# Heavy- and Light-Chain Swaps Against a Flavobacterial Redoxin Domain

## The site and the starting antibody

The target was a redoxin domain-containing protein from Flavobacteriia. Its binding site poses a mixed chemical problem: a loop carrying both acidic and basic side chains lies beside a greasy patch of methionine, isoleucine and phenylalanine. A binder must answer charge in one place and bury oily surface in another. The starting binder was an antibody Fv, a paired heavy-chain and light-chain variable domain.

Target sequence: MQPTKLDKQLFLELIHDFENLRQWVYKGNKPAIIHFTAEWCAPCNEMRERLQKLAVEYNGAVEFYEVNVDEEEELAIEFGIVNIPSVLFIPEHGEPMMQPGPVAEQVLKGVIDKVLLELFRSAG

Starting heavy and light chains: VH: QVQLVQSGAEVKKPGASVKVSCKASGYTFTSHFIGWFRQAPGQGLEWIGDIAPKKGNANYNEIFKGKATMTADTSTNTAYMELSSLRSEDTAVYYCSRGLGRFIYSYWGQGTLVTVSS VL: DIQMTQRPDSLSASVGDRVTMSCKSSQSVNDGLIYDNRPTWYQQKPGQPPKLLIYWTSIRASGVPDRFSGSGSGTDFTFTISSLQPEDIATYYCQNQNPDSLTFGQGTKVEIK

This is the structural model for those sequences.
């Protein structure tokens, strides 16, 4: 399963309208992950493979996106992308989290399960 | 080549209003916030607010709420900032600037001197 | 409101000197993204509008010479000119990224001895 490639316009439509809003207002109805990457980025190849596997495993419970930072300079500036790969974790509600650098598969699954999908919540 | 061209200098009496214009060219006007700033003589920069030209969403520094009004005209690619109930301490150079990303202001107008004196 | 305090208010240095100034925010900035306390630095030469130099704490804007750099985390940020040039005579301002209220430091004026 291939992640959806975001250009600026699709980002504004599906994720957040940063042209009109100063504060984060997520437009999606389920959690999402955005992989900031580039063609020249060797560690990004492993990240793509991990994310493709997880996209199949989670069967649409989480949206998976990719941004090519060489093609989408404004998005890279918007999020201060200095290092690639970088991964943006977007919960359905609340503020997103950016993790610079490669992320191991078990860490990705942990964030998806515990933070994005909240599958293992304790009763208080 | 992004350009922001502001209206000319103004001299006003206390209690009057002033409306400064900022005409944008060289980019898609509706795709970027326009920020407004002022700088009193010999002083630092103050943020007045910013506006998203497409929908007209404006965000104001708390100290300028009720005093400043920002608008944008997408048919002429021009942003406006009106300051009411002028006082002598409102004497300053007023700047517009185009936003780039999260509150990054990359291109600036030449400035508009507003002098408030009796 | 978040205050940005710059130090020193002014400095004098010789051409070629390393110049360092600081910017301290009164509290951490929360802008709805995971990057926090990510100030912008501007240069303003006499009689001119401000010019963007550094954004997101440490990223140089396009066309800005390598001698300008920024660093820091939390509430404490630093701007450095590695080798002062005559054309660097200016006042330098830091700016927070708080979406509720953008504020500037009072500025650090740099002069040549």
């Amino acid at each position: 399963m291939q992640p959806t490639k975001l250009d600026k316009q699709l980002f504004l439509e599906l994720i957040h309208d940063f042209e009109n809003l100063r504060q984060w207002v997520y437009k999606g109805n389920k959690p999402a992950i955005i992989h900031f990457t580039a063609e020249w980025c060797a560690p990004c190849n492993e990240m793509r493979e991990r994310l493709q596997k997880l996209a199949v495993e989670y069967n649409g419970a989480v949206e998976f996106y990719e941004v090519n930072v060489d093609e989408e300079e404004e998005l890279a500036i918007e999020f201060g992308i200095v290092n690639i790969p970088s991964v943006l974790f977007i919960p359905e509600h609340g503020e997103p989290m950016m993790q610079p650098g490669p992320v191991a598969e078990q860490v990705l699954k942990g964030v998806i399960d515990k933070v994005l999908l909240e599958l293992f919540r304790s009763a208080g | 080549q992004v350009q922001l061209v502001q209206s000319g200098a103004e001299v006003k009496k206390p209690g009057a209003s002033v409306k400064v214009s900022c005409k944008a060219s060289g980019y898609t006007f509706t795709s970027h916030f326009i920020g407004w700033f002022r700088q009193a003589p010999g002083q630092g920069l103050e943020w007045i607010g910013d506006i998203a030209p497409k929908k007209g969403n404006a965000n104001y520094n708390e100290i300028f709420k009720g005093k400043a009004t920002m608008t944008a005209d997408t048919s002429t690619n021009t942003a406006y900032m009106e300051l009411s109930s002028l006082r002598s301490e409102d004497t300053a150079v007023y700047y517009c600037s185009r936003g780039l990303g999260r509150f990054i202001y990359s291109y600036w107008g030449q400035g508009t001197l507003v002098t408030v004196s009796s | 409101d978040i205050q940005m305090t710059q130090r020193p208010d002014s400095l004098s240095a010789s051409v070629g000197d390393r110049v360092t100034m600081s910017c301290k925010s009164s509290q951490s900035v929360n802008d709805g993204l995971i990057y926090d306390n990510r100030p912008t630095w501007y240069q303003q030469k006499p009689g001119q509008p401000p010019k963007l130099l550094i954004y997101w704490t440490s990223i140089r804007a396009s066309g800005v010479p390598d001698r300008f750099s920024g660093s820091g985390s939390g509430t404490d940020f630093t701007f450095t000119i590695s080798s002062l040039q005559p054309e660097d005579i200016a006042t330098y301002y830091c700016q927070n990224q708080n979406p509720d209220s953008l504020t500037f430091g009072q500025g650090t004026k740099v002069e040549i001895k």

Residues are numbered sequentially along each chain as shown. All structures and binding effects described here are plausible estimates from a structure prediction model; none was measured.

In the starting model, the heavy chain covered target residues Glu19 to Arg22. Its Phe33 lay across all four, while Asp50 formed a salt bridge with Arg22. The light chain covered the greasier side, with Tyr55 against target Ile77 and Trp56 against Glu78, Phe79 and Gly80.

## Heavy-chain F33N

Evaluated heavy-chain F33N. This candidate was predicted to bind far more weakly than the baseline, which stayed unchanged. Phe33, in CDR-H1, had rested on target Glu19, Asn20, Leu21 and Arg22. The model could not place Asn33 reliably, so its contacts are unknown. A small polar side chain probably could not replace the broad aromatic ring.

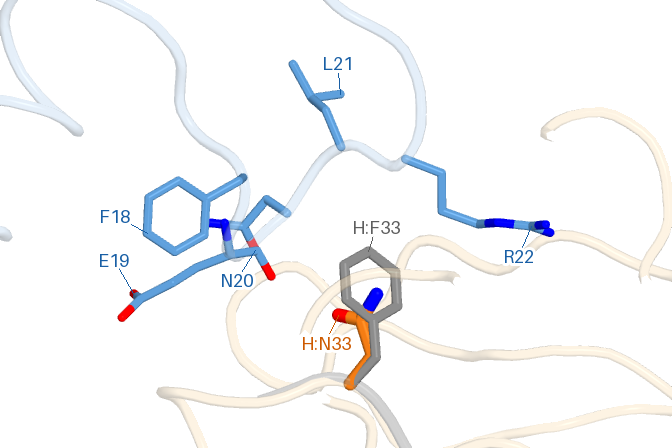
Close-up of heavy-chain F33N, laid onto the earlier pose, with target Phe18, Glu19, Asn20, Leu21 and Arg22. Only one of the repeated predictions is pictured each time, with dashes for its possible hydrogen bonds; the text goes by what most predictions agree on, which may be fewer bonds.

## Light-chain P39V

Where light-chain P39V was made, predicted affinity was preserved, and the baseline was kept. Neither Pro39 nor Val39, in CDR-L1, held a lasting contact with the target, which likely explains the indifference. Elsewhere, heavy-chain Ser31 lost its hydrogen bond to target Glu19, while heavy-chain Arg102 settled against Phe18.

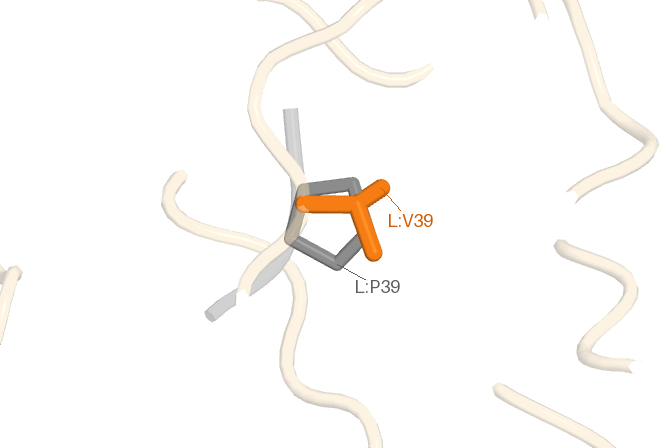
Close-up of light-chain P39V, where no target residue is close enough to be drawn.

## Heavy-chain L100I with light-chain Y35F and Y55W

Relative to the baseline, heavy-chain L100I with light-chain Y35F and Y55W weakened the modelled association with the target, and none was carried forward. In CDR-H3, Leu100 had touched target Ile77; Ile100 did not. Light-chain Phe35 gained contact with Met98, Gln99 and Pro100, and Trp55 kept Tyr55's hold on Ile77. Losing the Leu100 contact may have outweighed those gains, but the swaps were not separated.

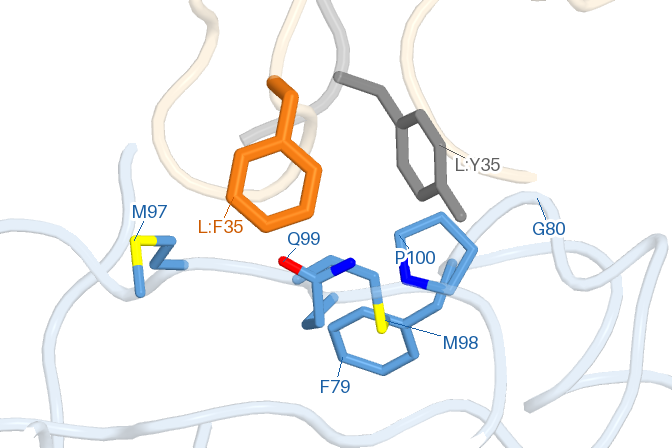
Close-up of light-chain Y35F with target Phe79, Gly80, Met97, Met98, Gln99 and Pro100.

## Heavy-chain F33L with light-chain G32Y

With heavy-chain F33L and light-chain G32Y, this candidate was expected to grip the target much worse, so the baseline stood. Phe33 had covered target Glu19 through Arg22, whereas light-chain Gly32, in CDR-L1, only grazed Pro96. Neither replacement was placed dependably. Leucine is greasy but has no aromatic ring, a possible reason for the loss, though G32Y may have contributed.

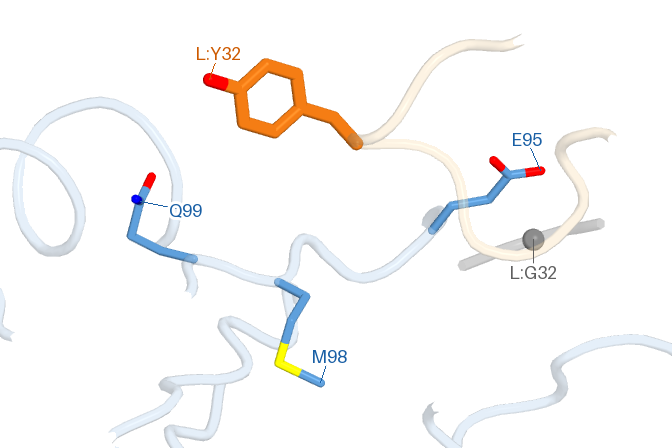
Close-up of light-chain G32Y, laid onto the earlier pose, with target Glu95, Met98 and Gln99.

## Heavy-chain F33Y with heavy-chain F103Y

Evaluated heavy-chain F33Y and F103Y together. This candidate was predicted to bind far more weakly than the baseline, which remained in place. Phe33 had spanned target Glu19 to Arg22, and Phe103, in CDR-H3, had lain against Arg22. The new poses were too uncertain to read. Both tyrosines keep the ring but add a polar hydroxyl, which may fit poorly at either position.

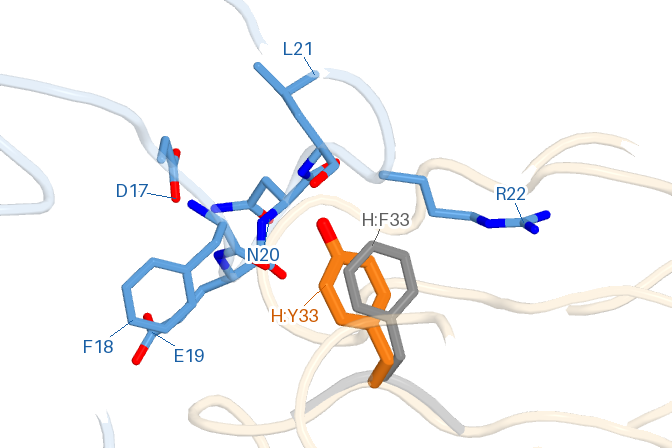
Close-up of heavy-chain F33Y, laid onto the earlier pose, with target Asp17, Phe18, Glu19, Asn20, Leu21 and Arg22.

## Heavy-chain F33G with heavy-chain N57Y and G101F

Where heavy-chain F33G, N57Y and G101F were made, predicted affinity fell steeply, and the baseline was retained. Phe33's broad contact was at stake, as was the hydrogen bond from Asn57's side chain, in CDR-H2, to the backbone of target Asn20. Gly101, in CDR-H3, had lightly met Ile77 and Glu78. No replacement was confidently positioned. Removing Phe33's entire side chain probably hurt, but its share cannot be isolated.

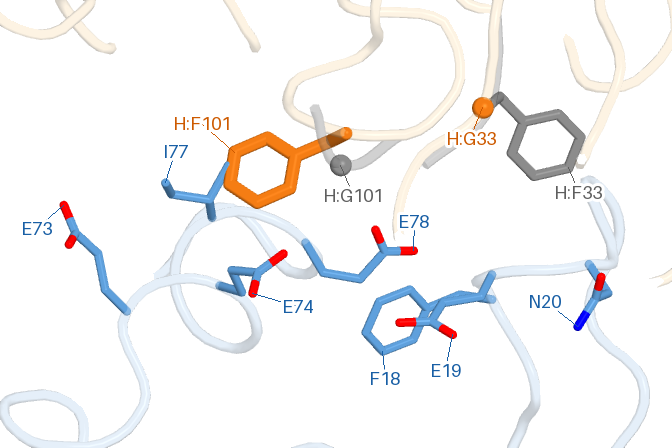
Close-up of heavy-chain F33G and G101F, laid onto the earlier pose, with target Phe18, Glu19, Asn20, Glu73, Glu74, Ile77 and Glu78.

## Heavy-chain S31P and G101D with light-chain L33N

Relative to the baseline, heavy-chain S31P and G101D with light-chain L33N greatly weakened the predicted association with the target; all three were dropped. Ser31, in CDR-H1, had hydrogen-bonded to target Glu19, and light-chain Leu33, in CDR-L1, had skimmed Pro96. The model offered no dependable view of the replacements. Any side chain at position 101 is larger than glycine's, so crowding near Ile77 and Glu78 is one possible cause.

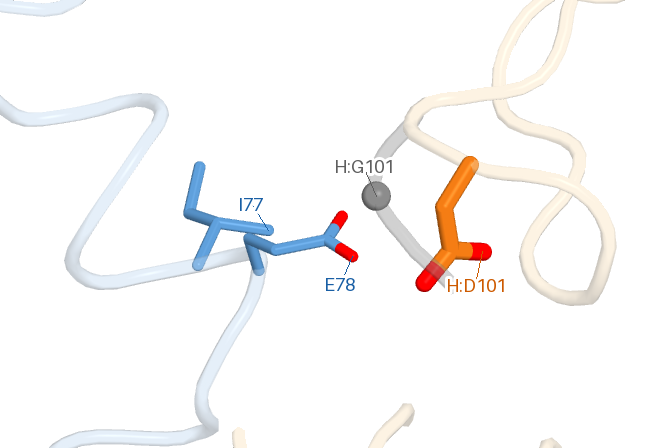
Close-up of heavy-chain G101D, laid onto the earlier pose, with target Ile77 and Glu78.

## Heavy-chain G101K

With heavy-chain G101K, this candidate was expected to grip the target much worse, leaving the baseline as it was. Gly101 had made only slight contact with target Ile77 and Glu78, and Lys101 could not be placed with confidence. Lysine's positive charge should suit Glu78, so its bulk is the likelier problem.

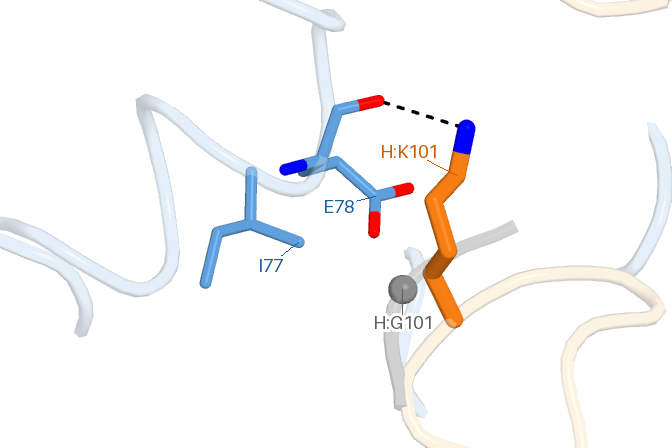
Close-up of heavy-chain G101K with target Ile77 and Glu78.

## Heavy-chain N59D with heavy-chain I104T

Evaluated heavy-chain N59D and I104T together. This candidate was predicted to bind more weakly than the baseline, which was kept. Asp59, in CDR-H2, still lay against target Arg22 as Asn59 had, and position 104, in CDR-H3, met no target residue before or after. The backbone of heavy-chain Arg102 even gained a hydrogen bond to Arg22. These contacts do not explain the loss.

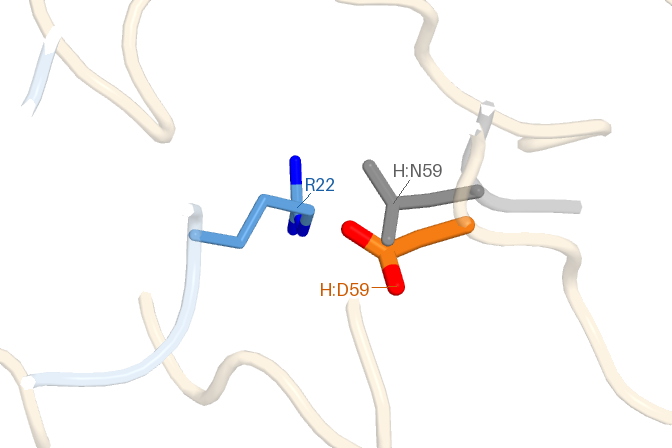
Close-up of heavy-chain N59D with target Arg22.

## Heavy-chain D50S

Where heavy-chain D50S was made, predicted affinity dropped sharply, and the baseline held. Asp50, in CDR-H2, had formed a salt bridge with target Arg22. The pose of Ser50 was unreliable, but serine carries no charge to pair with arginine, which probably accounts for much of the loss.

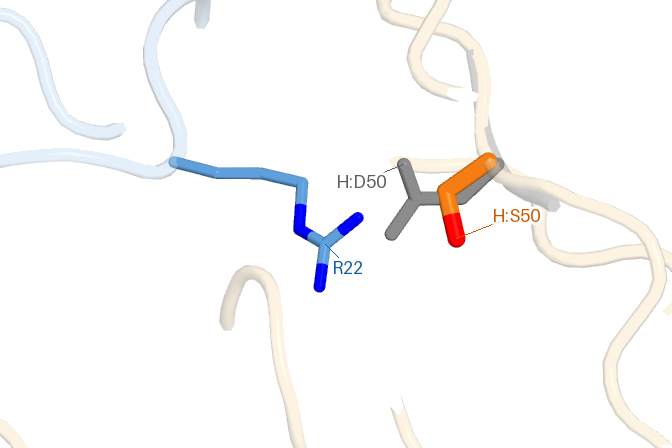
Close-up of heavy-chain D50S, laid onto the earlier pose, with target Arg22.

## Light-chain Y55P with light-chain L102M

Relative to the baseline, light-chain Y55P with L102M weakened the modelled association with the target, and neither swap was kept. Tyr55, a framework residue, had covered target Ile77; Pro55 did not. Met102, in CDR-L3, touched Arg22 as lightly as Leu102 had. Light-chain Ile34 and Tyr35 newly met Trp24, and Arg38's side chain hydrogen-bonded to the backbone of Phe79, but heavy-chain Ser31 lost its bond to Glu19. Proline's lack of an aromatic ring may have mattered most.

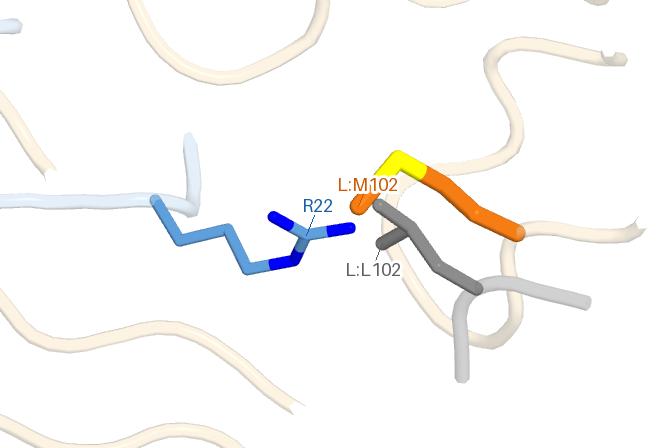
Close-up of light-chain L102M with target Arg22.

## Heavy-chain S31T with light-chain G32L

With heavy-chain S31T and light-chain G32L, this candidate was expected to grip the target better, and it became the new baseline. Ser31's hydrogen bond to target Glu19 gave way to direct contact from Thr31. Light-chain Leu32 formed a backbone-to-backbone hydrogen bond with Met98, where Gly32 had only brushed Pro96, and Tyr35 reached Trp24. Leucine's greasy side chain plausibly suits the methionine patch, though the two swaps were not tested apart.

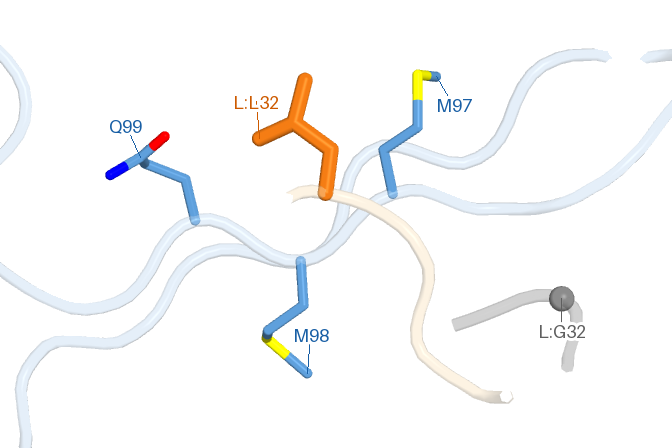
Close-up of light-chain G32L, with the old binder laid onto the new pose, and target Met97, Met98 and Gln99.

## Heavy-chain T31F

Evaluated heavy-chain T31F. This candidate was predicted to bind more weakly than the baseline, so Thr31 stayed. Phe31 still rested against target Glu19, but neighboring Phe33 lost its own contact there, while heavy-chain Arg102 gained one with Glu78. The larger ring may have crowded Phe33.

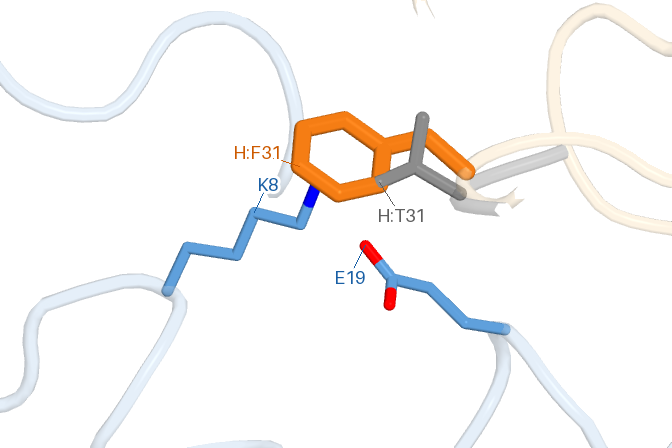
Close-up of heavy-chain T31F with target Lys8 and Glu19.

## Light-chain P99G

Where light-chain P99G was made, predicted affinity climbed, and Gly99 entered the baseline. The backbone of Pro99, in CDR-L3, had hydrogen-bonded to target Arg22 and Gln23; Gly99 held no lasting contact. Heavy-chain Arg102 also moved near Arg22, placing two positive charges close together. Both changes would normally count against binding, so the contacts leave the gain unexplained.

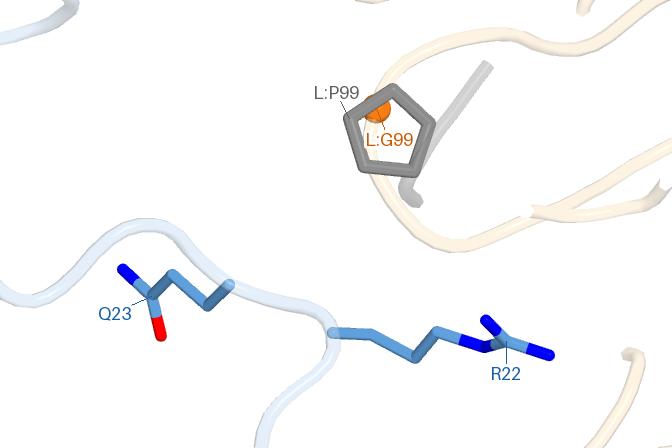
Close-up of light-chain P99G with target Arg22 and Gln23.

## Heavy-chain G99E and Y105F with light-chain D36G

Relative to the baseline, heavy-chain G99E and Y105F with light-chain D36G strengthened the predicted association with the target, and all three were carried forward. In CDR-H3, Gly99 had met nothing, whereas Glu99 formed a salt bridge with target Arg22. Phe105 gave up Tyr105's hydrogen bond to Arg22, and Arg102's close approach to that residue disappeared. In CDR-L1, Gly36 came just within reach of Glu95, Leu33 met Met97, and Ile34 exchanged Met98 for Glu95. The new opposite-charge pair is a plausible contributor, but the swaps were not separated.

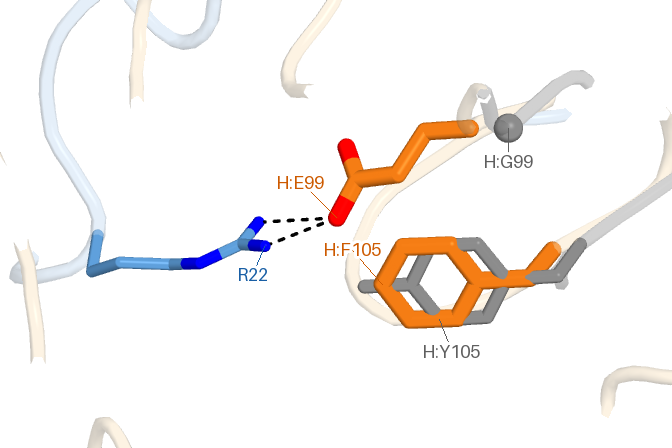
Close-up of heavy-chain Y105F and G99E with target Arg22.

## Heavy-chain N57L with heavy-chain L100P and R102T

With heavy-chain N57L, L100P and R102T, this candidate was expected to grip the target much worse, and the baseline was unchanged. Asn57 had hydrogen-bonded to the backbone of target Asn20, and Leu100 had covered Ile77. Arg102 had bonded to Arg22's backbone through its side chain and to Glu78 through its own backbone. None of the replacements was reliably placed. Threonine is shorter than arginine and uncharged, so it probably could not take over Arg102's role, although any of the swaps could have done the damage.

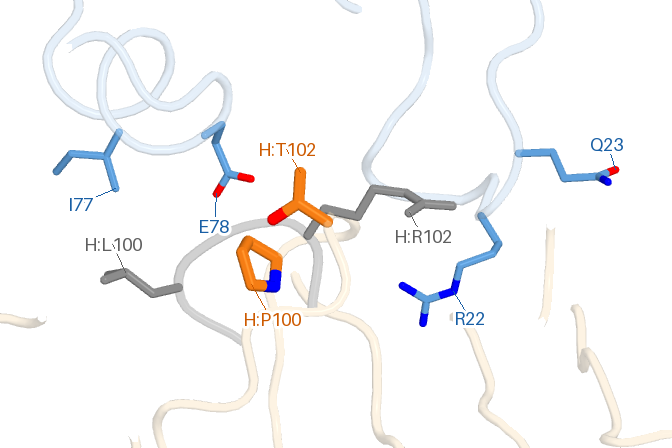
Close-up of heavy-chain R102T and L100P with target Arg22, Gln23, Ile77 and Glu78.

## The final design

The best design combined heavy-chain S31T, G99E and Y105F with light-chain G32L, D36G and P99G. It was predicted to bind far more strongly than the starting antibody.

Final heavy and light chains: VH: QVQLVQSGAEVKKPGASVKVSCKASGYTFTTHFIGWFRQAPGQGLEWIGDIAPKKGNANYNEIFKGKATMTADTSTNTAYMELSSLRSEDTAVYYCSRELGRFIFSYWGQGTLVTVSS VL: DIQMTQRPDSLSASVGDRVTMSCKSSQSVNDLLIYGNRPTWYQQKPGQPPKLLIYWTSIRASGVPDRFSGSGSGTDFTFTISSLQPEDIATYYCQNQNGDSLTFGQGTKVEIK

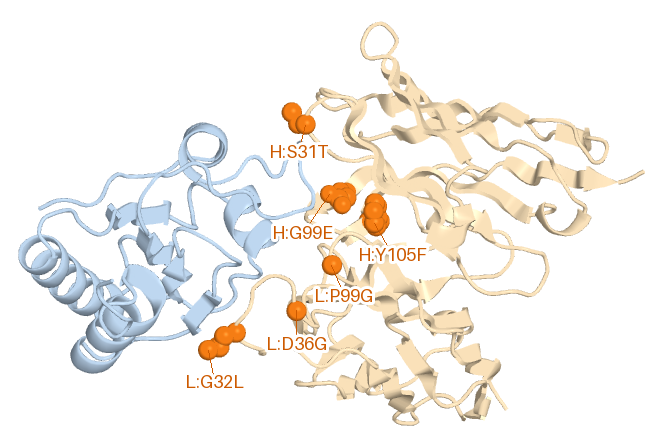
The whole final complex, with the target pale blue, the binder pale orange, and side chains that differ from the start shown as orange spheres.

## What this target wants from a binder

The predictions favor acidic side chains facing target Arg22. Heavy-chain Asp50 has the clearest support, since D50S alone was costly; Glu99 looks helpful but arrived with other swaps. Acid near Arg22 is no guarantee, because N59D belonged to a weaker pair.

Heavy-chain position 33 favors phenylalanine over target Glu19 to Arg22. Asparagine failed alone, and leucine, tyrosine and glycine failed in combinations. Position 31 appears to prefer threonine to bulky phenylalanine, while position 101 is best left as glycine: lysine alone was very damaging, and aspartate and phenylalanine appeared only in poor combinations.

Against Ile77, the modelled contacts favor keeping heavy-chain Leu100 and light-chain Tyr55, though neither was tested alone. Greasy light-chain residues at 32 to 34 suit the surface around Met97 and Met98, with Leu32 supported only as part of a pair. Light-chain Gly99 was favored over proline for reasons the contacts do not reveal, and position 39, away from the target, tolerated change.